Side-chain chemistry at a nanobody interface with a Sterolibacteriaceae thioesterase

A loop phenylalanine, surrounded by nonpolar and aromatic nanobody side chains, distinguished the site examined on this Sterolibacteriaceae thioesterase. All structures and binding outcomes described here were predicted by computer, and none was measured.

The target sequence was: MFGQPFQFAISRQLSTLPTVPMKFDPRRLAAGAYPFAMTVEPRFADMDIVKHINNLAVAEYYEEARVRFLMEVLGEDFLFRAREFRLLVARASYDYLHEARYPTPLEVRAGIARLGRSSFDLAMALFQDERCIGLADVVKVHLVAGKPAPLPAELRAQLESRALRLAPTG

The starting nanobody was: QLQLVESGGGLVQAGGSLRLSCTASGSTYVMGWFRQGPGKEREFVAYITVRFGDTYYADSVKGRFTISRDNAKNTLYLQMNSLKSEDTAVYYCAALRSPDDNRAVWGKGTRVTVSS

In silico complex, binder last:
């Protein structure tokens, strides 16, 4: 388990045994559930000592994808508009389902999983060889004067337009 | 604690060129340029992602300005060509330390004046 600049939430109960229960909606594994996609070309330097793409590099793929996704949703300059709406990551979690391999290209997909009063959940999935190999979830909180505040109506509408499209459960 | 120091501003004739620099004192996730013209609000010019080197430009500068970064020197550049009087502004370097918080660190700015 490798650390990264952002804290991972990694469950030790899930890490090494094939019988560990999965705690995610299996519809999240479908590429078609996500309105956004970004192709990633892995670099040789992204590999770890066991010749797989390391978890730090994978986390950075997710970071880049969520920034590009939010630029599409909120504008190219959203990163620098904290005076209008400050957004802070409150939680990030990562599920590593299969090993990522060099040099095969990867695809990170993203969409909005949930809108709360002052927060939203950004859902991501990593694909390689047309298979979902990982999931990531990020909770962002809207702040005014350092405190959680309702998502402005305009912001909420833009985020809702990029919701996940999960198949009905019946 | 992250500090950004801009340089390279000055007086230049319309049609001329300038190159701005911004040196960061620590790690950054995204670096960019903004500008504020006389009597105007601050506006986006360009930014570059540090890890992947992807670039984004405001429409008003596309094809004339080029943003780049030297990772070894932790230095951001803005090459400004075909300058126009409407490019006259104070140019600010901005950076995010992570994708977790969109509150940027800002430099003090460097003045660019384009004379006709």
């Amino acid at each position: 388990m490798f650390g990264q600049p952002f804290q991972f939430a990694i469950s030790r109960q899930l890490s090494t045994l094939p019988t560990v229960p999965m705690k995610f909606d299996p519809r999240r594994l479908a590429a078609g559930a996500y309105p956004f996609a970004m192709t990633v070309e892995p670099r040789f330097a992204d590999m770890d000592i066991v010749k797989h793409i390391n978890n730090l590099a994978v986390a950075e793929y997710y970071e880049e994808a969520r920034v590009r996704f939010l630029m599409e949703v909120l504008g190219e300059d959203f990163l620098f508009r904290a005076r209008e709406f400050r957004l802070l990551v409150a939680r990030a979690s990562y599920d590593y389902l299969h090993e990522a391999r060099y040099p095969t290209p990867l695809e990170v997909r993203a969409g909005i999983a949930r809108l709360g009063r002052s927060s939203f959940d950004l859902a991501m999935a990593l694909f390689q060889d047309e298979r979902c190999i990982g999931l990531a979830d990020v909770v962002k909180v809207h702040l005014v004067a350092g405190k959680p505040a309702p998502l402005p109506a305009e912001l909420r509408a833009q985020l809702e337009s990029r919701a996940l499209r999960l198949a009905p459960t019946g | 604690q992250l500090q950004l120091v801009e340089s390279g501003g000055g007086l230049v004739q319309a049609g001329g060129s300038l190159r701005l620099s911004c040196t960061a004192s620590g790690s950054t996730y995204v670096m960019g340029w903004f500008r504020q013209g006389p009597g105007k609000e601050r506006e986006f010019v360009a930014y570059i992602t540090v890890r992947f080197g992807d670039t984004y430009y405001a429409d008003s500068v596309k094809g004339r300005f080029t943003i780049s970064r030297d990772n070894a020197k932790n230095t951001l550049y803005l090459q400004m060509n075909s300058l126009k009087s409407e490019d006259t502004a104070v140019y600010y370097c901005a950076a995010l330390r992570s994708p977790d918080d969109n509150r940027a660190v800002w430099g003090k700015g460097t003045r660019v004046t384009v004379s006709s």

Numbering runs sequentially along each chain and follows no antibody scheme. The phenylalanine, target F80, lay beside L79, between a helical stretch bearing E60, E63, E64, R66, R68 and M71 and a strand spanning R86 to V89. Each round edited the best design so far, termed the reference.

Round 1 introduced T49→S/L96→V, where binder T49 had rested against target E64, and L96 against target L79 and F80. Benchmarked against the starting design, the variant ranked far higher for predicted binding and became the reference. V96 kept both partners, S49 only grazed E64, and binder Y29 gained a hydrogen bond to E64 and contact with L79. Smaller side chains may have let the surfaces settle together, although neither edit was isolated.

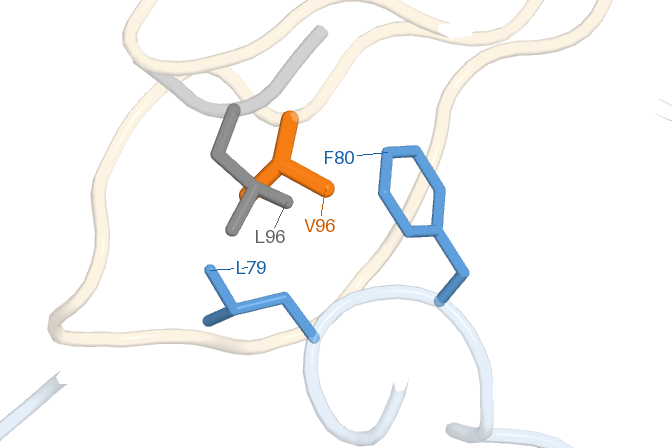
L96→V beside target L79 and F80, with the old side chain gray, the new one orange and target residues blue. Throughout, dashed lines are the polar contacts of just the one model drawn; the text counts only contacts that most of the models share.

Round 2 made Y47→M, replacing a tyrosine that touched target E76 and F80 and hydrogen-bonded to the E76 backbone. This binder was a stronger predicted hit than the reference and replaced it. Methionine gave up the hydrogen bond but kept both contacts and reached target M71, suggesting that a flexible nonpolar chain fitted well in this setting.

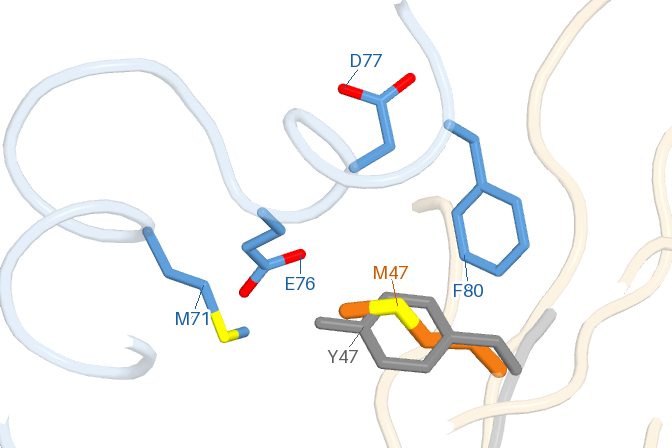
Y47→M among target M71, E76, D77 and F80.

Round 3 combined M31→W/F52→H/Y56→R/D101→Q. On the target, M31 had brushed F80, F52 had met R43 and E64, Y56 had lain against M71 and E76, and D101 had formed a salt bridge with R86. The edits severely compromised predicted affinity and were dropped. R56 paired with target E76 but approached the positive R68, while Q101 lost the bridge. Both electrostatic changes plausibly contributed.

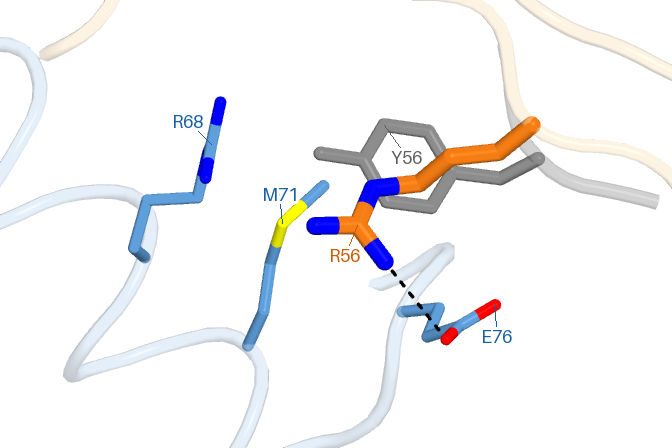
Y56→R near target R68, M71 and E76.

Round 4 tested N102→L in the binder's third hypervariable loop, where asparagine hydrogen-bonded to the backbone of target F78, F85 and L87. The variant ranked far below the reference for modelled binding. Leucine touched target F78 and L79 but made none of those bonds, probably leaving polar backbone groups without a partner.

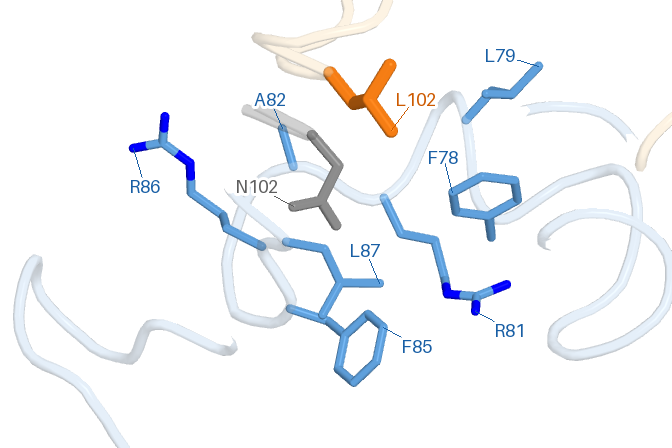
N102→L with target F78, L79, F85 and L87.

Round 5 introduced F52→Y/D100→L/D101→Y/N102→Q. Binder F52 had touched target R43 and E64, the aspartates had paired with target R66 and R86 respectively, and N102 had held the target backbone. The result was a weaker predicted hit than the reference. Q102 preserved the backbone hydrogen bonds, but L100 and Y101 made only marginal contact, so the missing salt bridges offered a likely explanation.

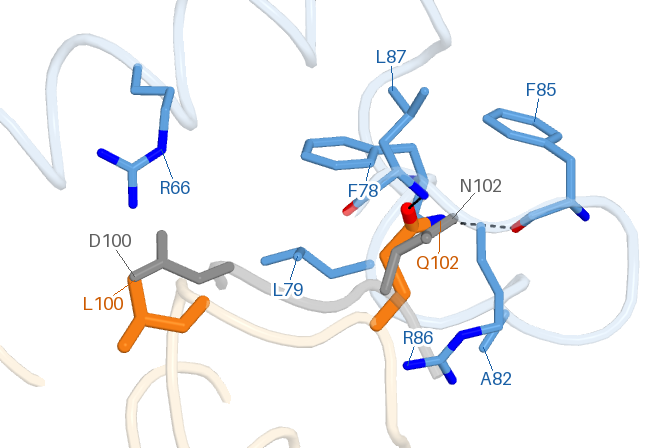
N102→Q and D100→L with target R66, F78, F85 and L87.

Round 6 made Y29→F/M47→W/F52→L/A94→L. Binder Y29 had hydrogen-bonded to target E64, which F52 also touched, while M47 and A94 adjoined target F80. Together the edits sharply reduced computed affinity. F29 lacked the hydrogen bond, and although W47 and L94 both met F80, binder A104 no longer did. The lost hydroxyl or crowding around F80 may have been responsible.

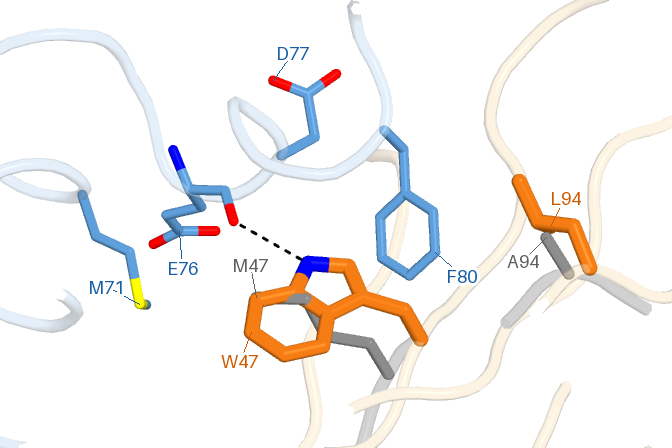
M47→W and A94→L among target M71, E76, D77 and F80.

Round 7 applied V96→L/A104→G to residues that both touched target F80, with V96 also meeting L79. Against the reference, this variant ranked far lower for predicted binding. L96 retained its partners, but G104 made no lasting contact and binder Y29 left L79. Removing a methyl group from F80 and adding bulk nearby could each have spoiled the fit.

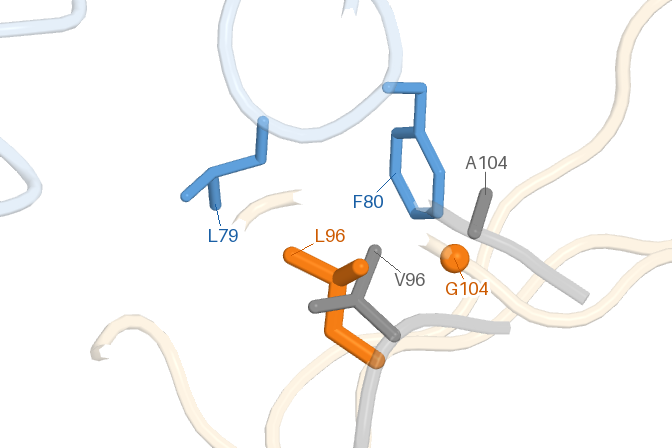
V96→L and A104→G beside target L79 and F80.

Round 8 combined Y29→E/R51→L/V96→L/D101→S. The original residues had respectively bonded to target E64, paired with E63, covered L79 and F80, and paired with R86. This binder was a much weaker predicted hit and could not be placed reliably on the target. Its contacts were therefore unknown, although adding a negative charge beside an acidic helix while removing salt bridges was probably costly.

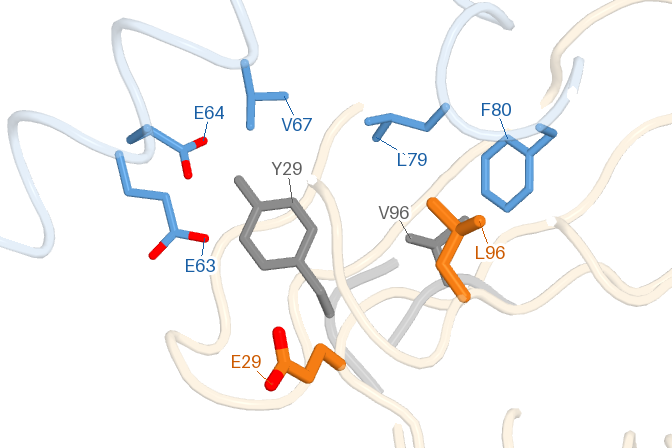
Y29→E and V96→L with target E63, E64, V67, L79 and F80.

Round 9 tested V30→A, shortening a side chain that lay against target F80. The edit left predicted affinity about unchanged and was not adopted. Alanine merely skimmed target L79 and F80, implying that the valine contact contributed little.

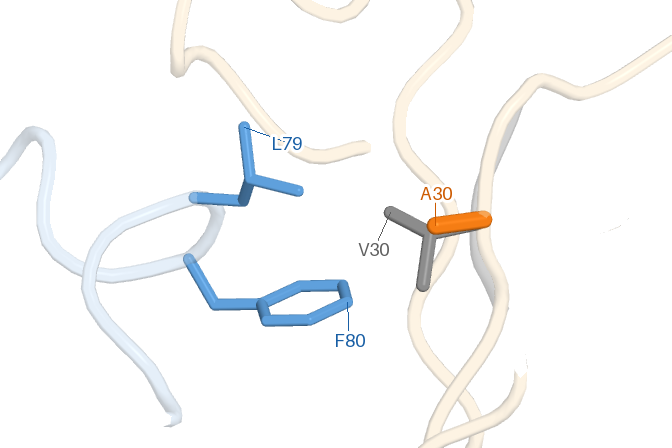
V30→A beside target L79 and F80.

Round 10 introduced S49→T/V96→L, where serine had grazed target E64 and valine had met L79 and F80. The variant ranked far below the reference for computed binding, mirroring round 1. Both positions kept their contacts, but binder Y29 again lost target L79. As in round 7, leucine may have shifted the surrounding packing, though a threonine effect could not be excluded.

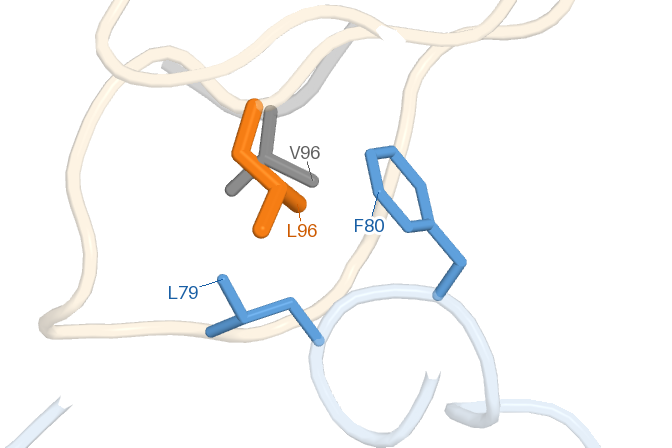
V96→L beside target L79 and F80.

Round 11 made M47→A/A94→Y/D100→W/D101→V. Binder M47 and A94 had contacted target F80, and the aspartates had paired with target R66 and R86. The design was a far weaker predicted hit than the reference, with no dependable bound arrangement. Reshaping the surface around F80 while removing both charges presumably disrupted too much at once.

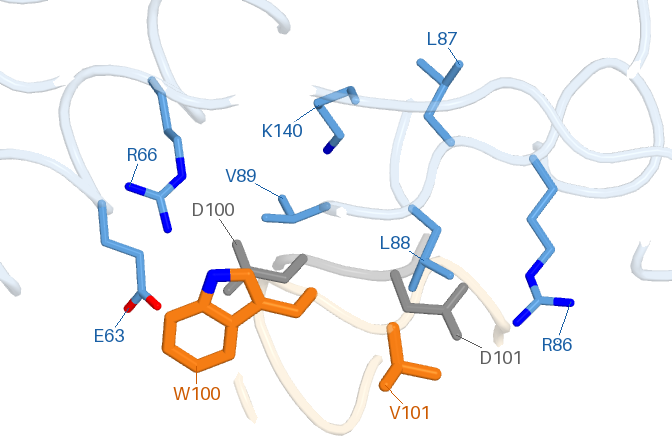
D100→W and D101→V, laid onto the earlier design's pose, near target R66, R86, L88 and V89.

Round 12 combined M47→Y/D54→A/R103→Y/A104→P. On the target, M47 had touched M71, E76 and F80, D54 had paired with R68, R103 had lain against R86, and A104 against F80. The edits greatly compromised modelled affinity. The R68 bridge disappeared, and the unedited binder D100 lost its bonds to target R66 and V89. Proline, which met target F80 and R81, may have distorted the binder loop.

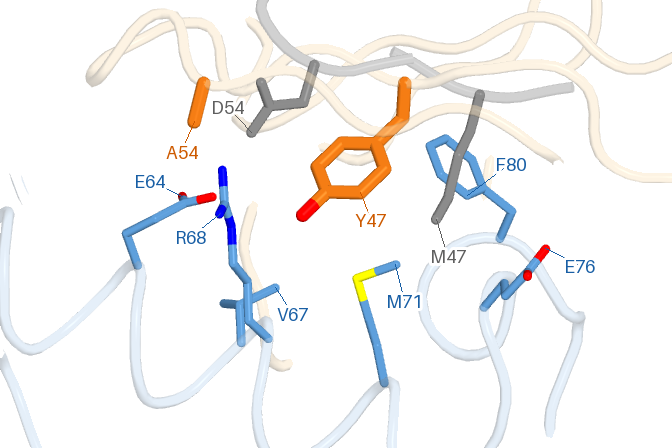
M47→Y and D54→A with target E64, R68, M71 and F80.

Round 13 tested M47→Y/D54→W, again replacing the methionine beside target M71, E76 and F80 and the partner of target R68. Compared with the reference, it ranked far lower for predicted binding. Y47 kept M71 and F80, whereas W54 lost the salt bridge and leaned on target E64, which binder F52 ceased to touch. The bulky indole may have displaced its neighbour.

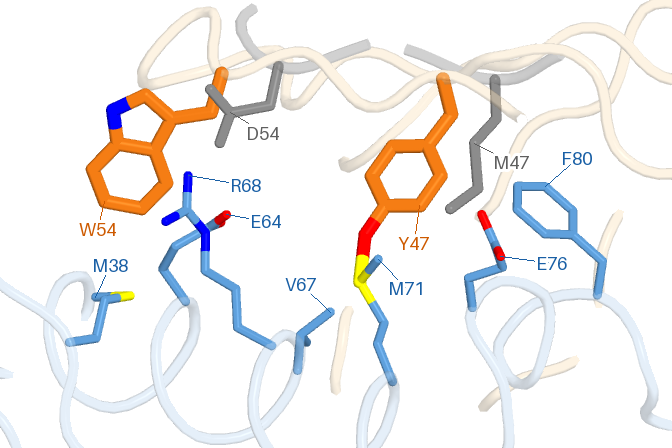
M47→Y and D54→W with target E64, R68, M71 and F80.

Round 14 made N102→W, replacing the amide bonded to the backbone of target F78, F85 and L87. This binder was a weaker predicted hit than the reference. Tryptophan lost those bonds but spread across target F78, L79, R83, R86 and L87. Broader packing may have compensated in part, which would explain a smaller penalty than with leucine.

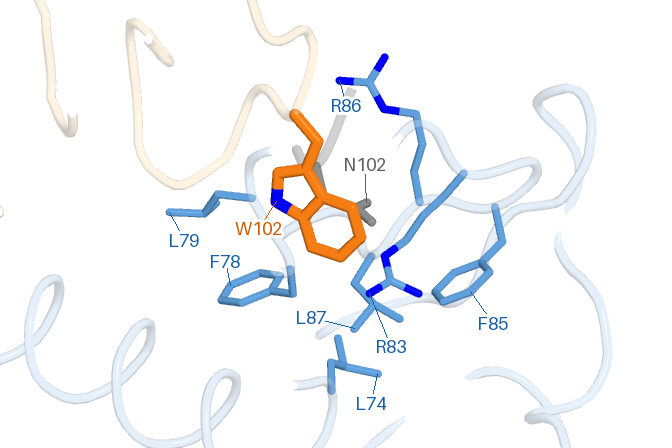
N102→W among target F78, L79, R83, R86 and L87.

Round 15 introduced V30→A/M47→Y/V50→I/D54→A. Binder V30 had touched target F80, M47 had met M71, E76 and F80, V50 had lacked a stable partner, and D54 had paired with R68 while lying near the like-charged E64. The edits boosted predicted affinity and were retained. Y47 met target M71, L79 and F80, and binder S49 gained a hydrogen bond to E64. Relief of repulsion at position 54 may have offset the lost bridge, yet M47→Y/D54→A had also appeared in the much poorer round 12 variant, so the accompanying edits mattered. Neither A30 nor I50 engaged the target steadily, leaving the gain partly unexplained.

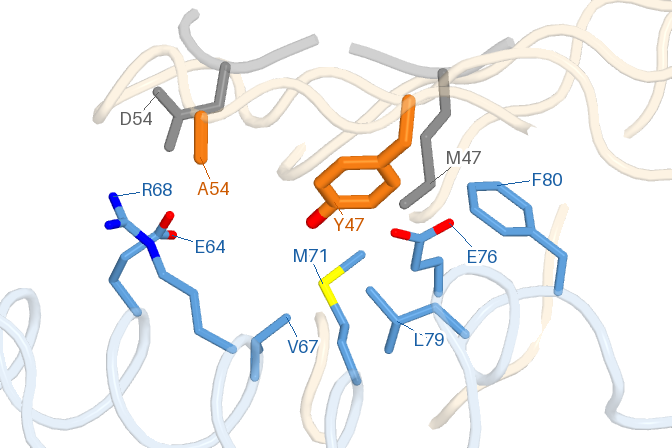
M47→Y and D54→A with target E64, R68, M71, L79 and F80.

This design was the best overall and ranked far above the start for predicted binding. With tyrosine restored at position 47, its net edits were V30→A/T49→S/V50→I/D54→A/L96→V.

Its sequence was: QLQLVESGGGLVQAGGSLRLSCTASGSTYAMGWFRQGPGKEREFVAYISIRFGATYYADSVKGRFTISRDNAKNTLYLQMNSLKSEDTAVYYCAAVRSPDDNRAVWGKGTRVTVSS

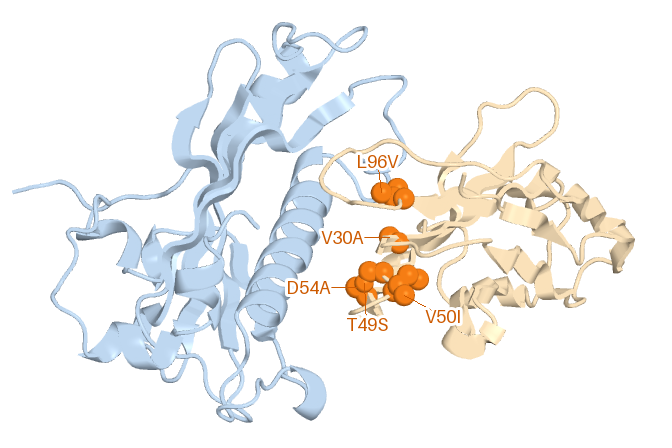
The final complex, with the target pale blue, the binder pale orange and side chains differing from the start as orange spheres.

Taken together, the predictions favored a close but uncrowded nonpolar surface around target L79 and F80, supplied by binder F34, Y47, A94, V96, A104 and W106. Position 47 accepted methionine or tyrosine depending on context, and V96 with S49 was preferred to the larger starting pair. The clearest single preference was for an amide at binder 102, with asparagine bonding to the target backbone. The best designs also kept D100 and D101 opposite target R66 and R86, and Y29, R51 and F52 along the acidic helix, although these were edited only in combinations. The predictions disfavored hydrophobic replacements for N102, along with combinations that removed those loop aspartates, enlarged positions 54, 94 or 96, or placed glycine or proline at 104.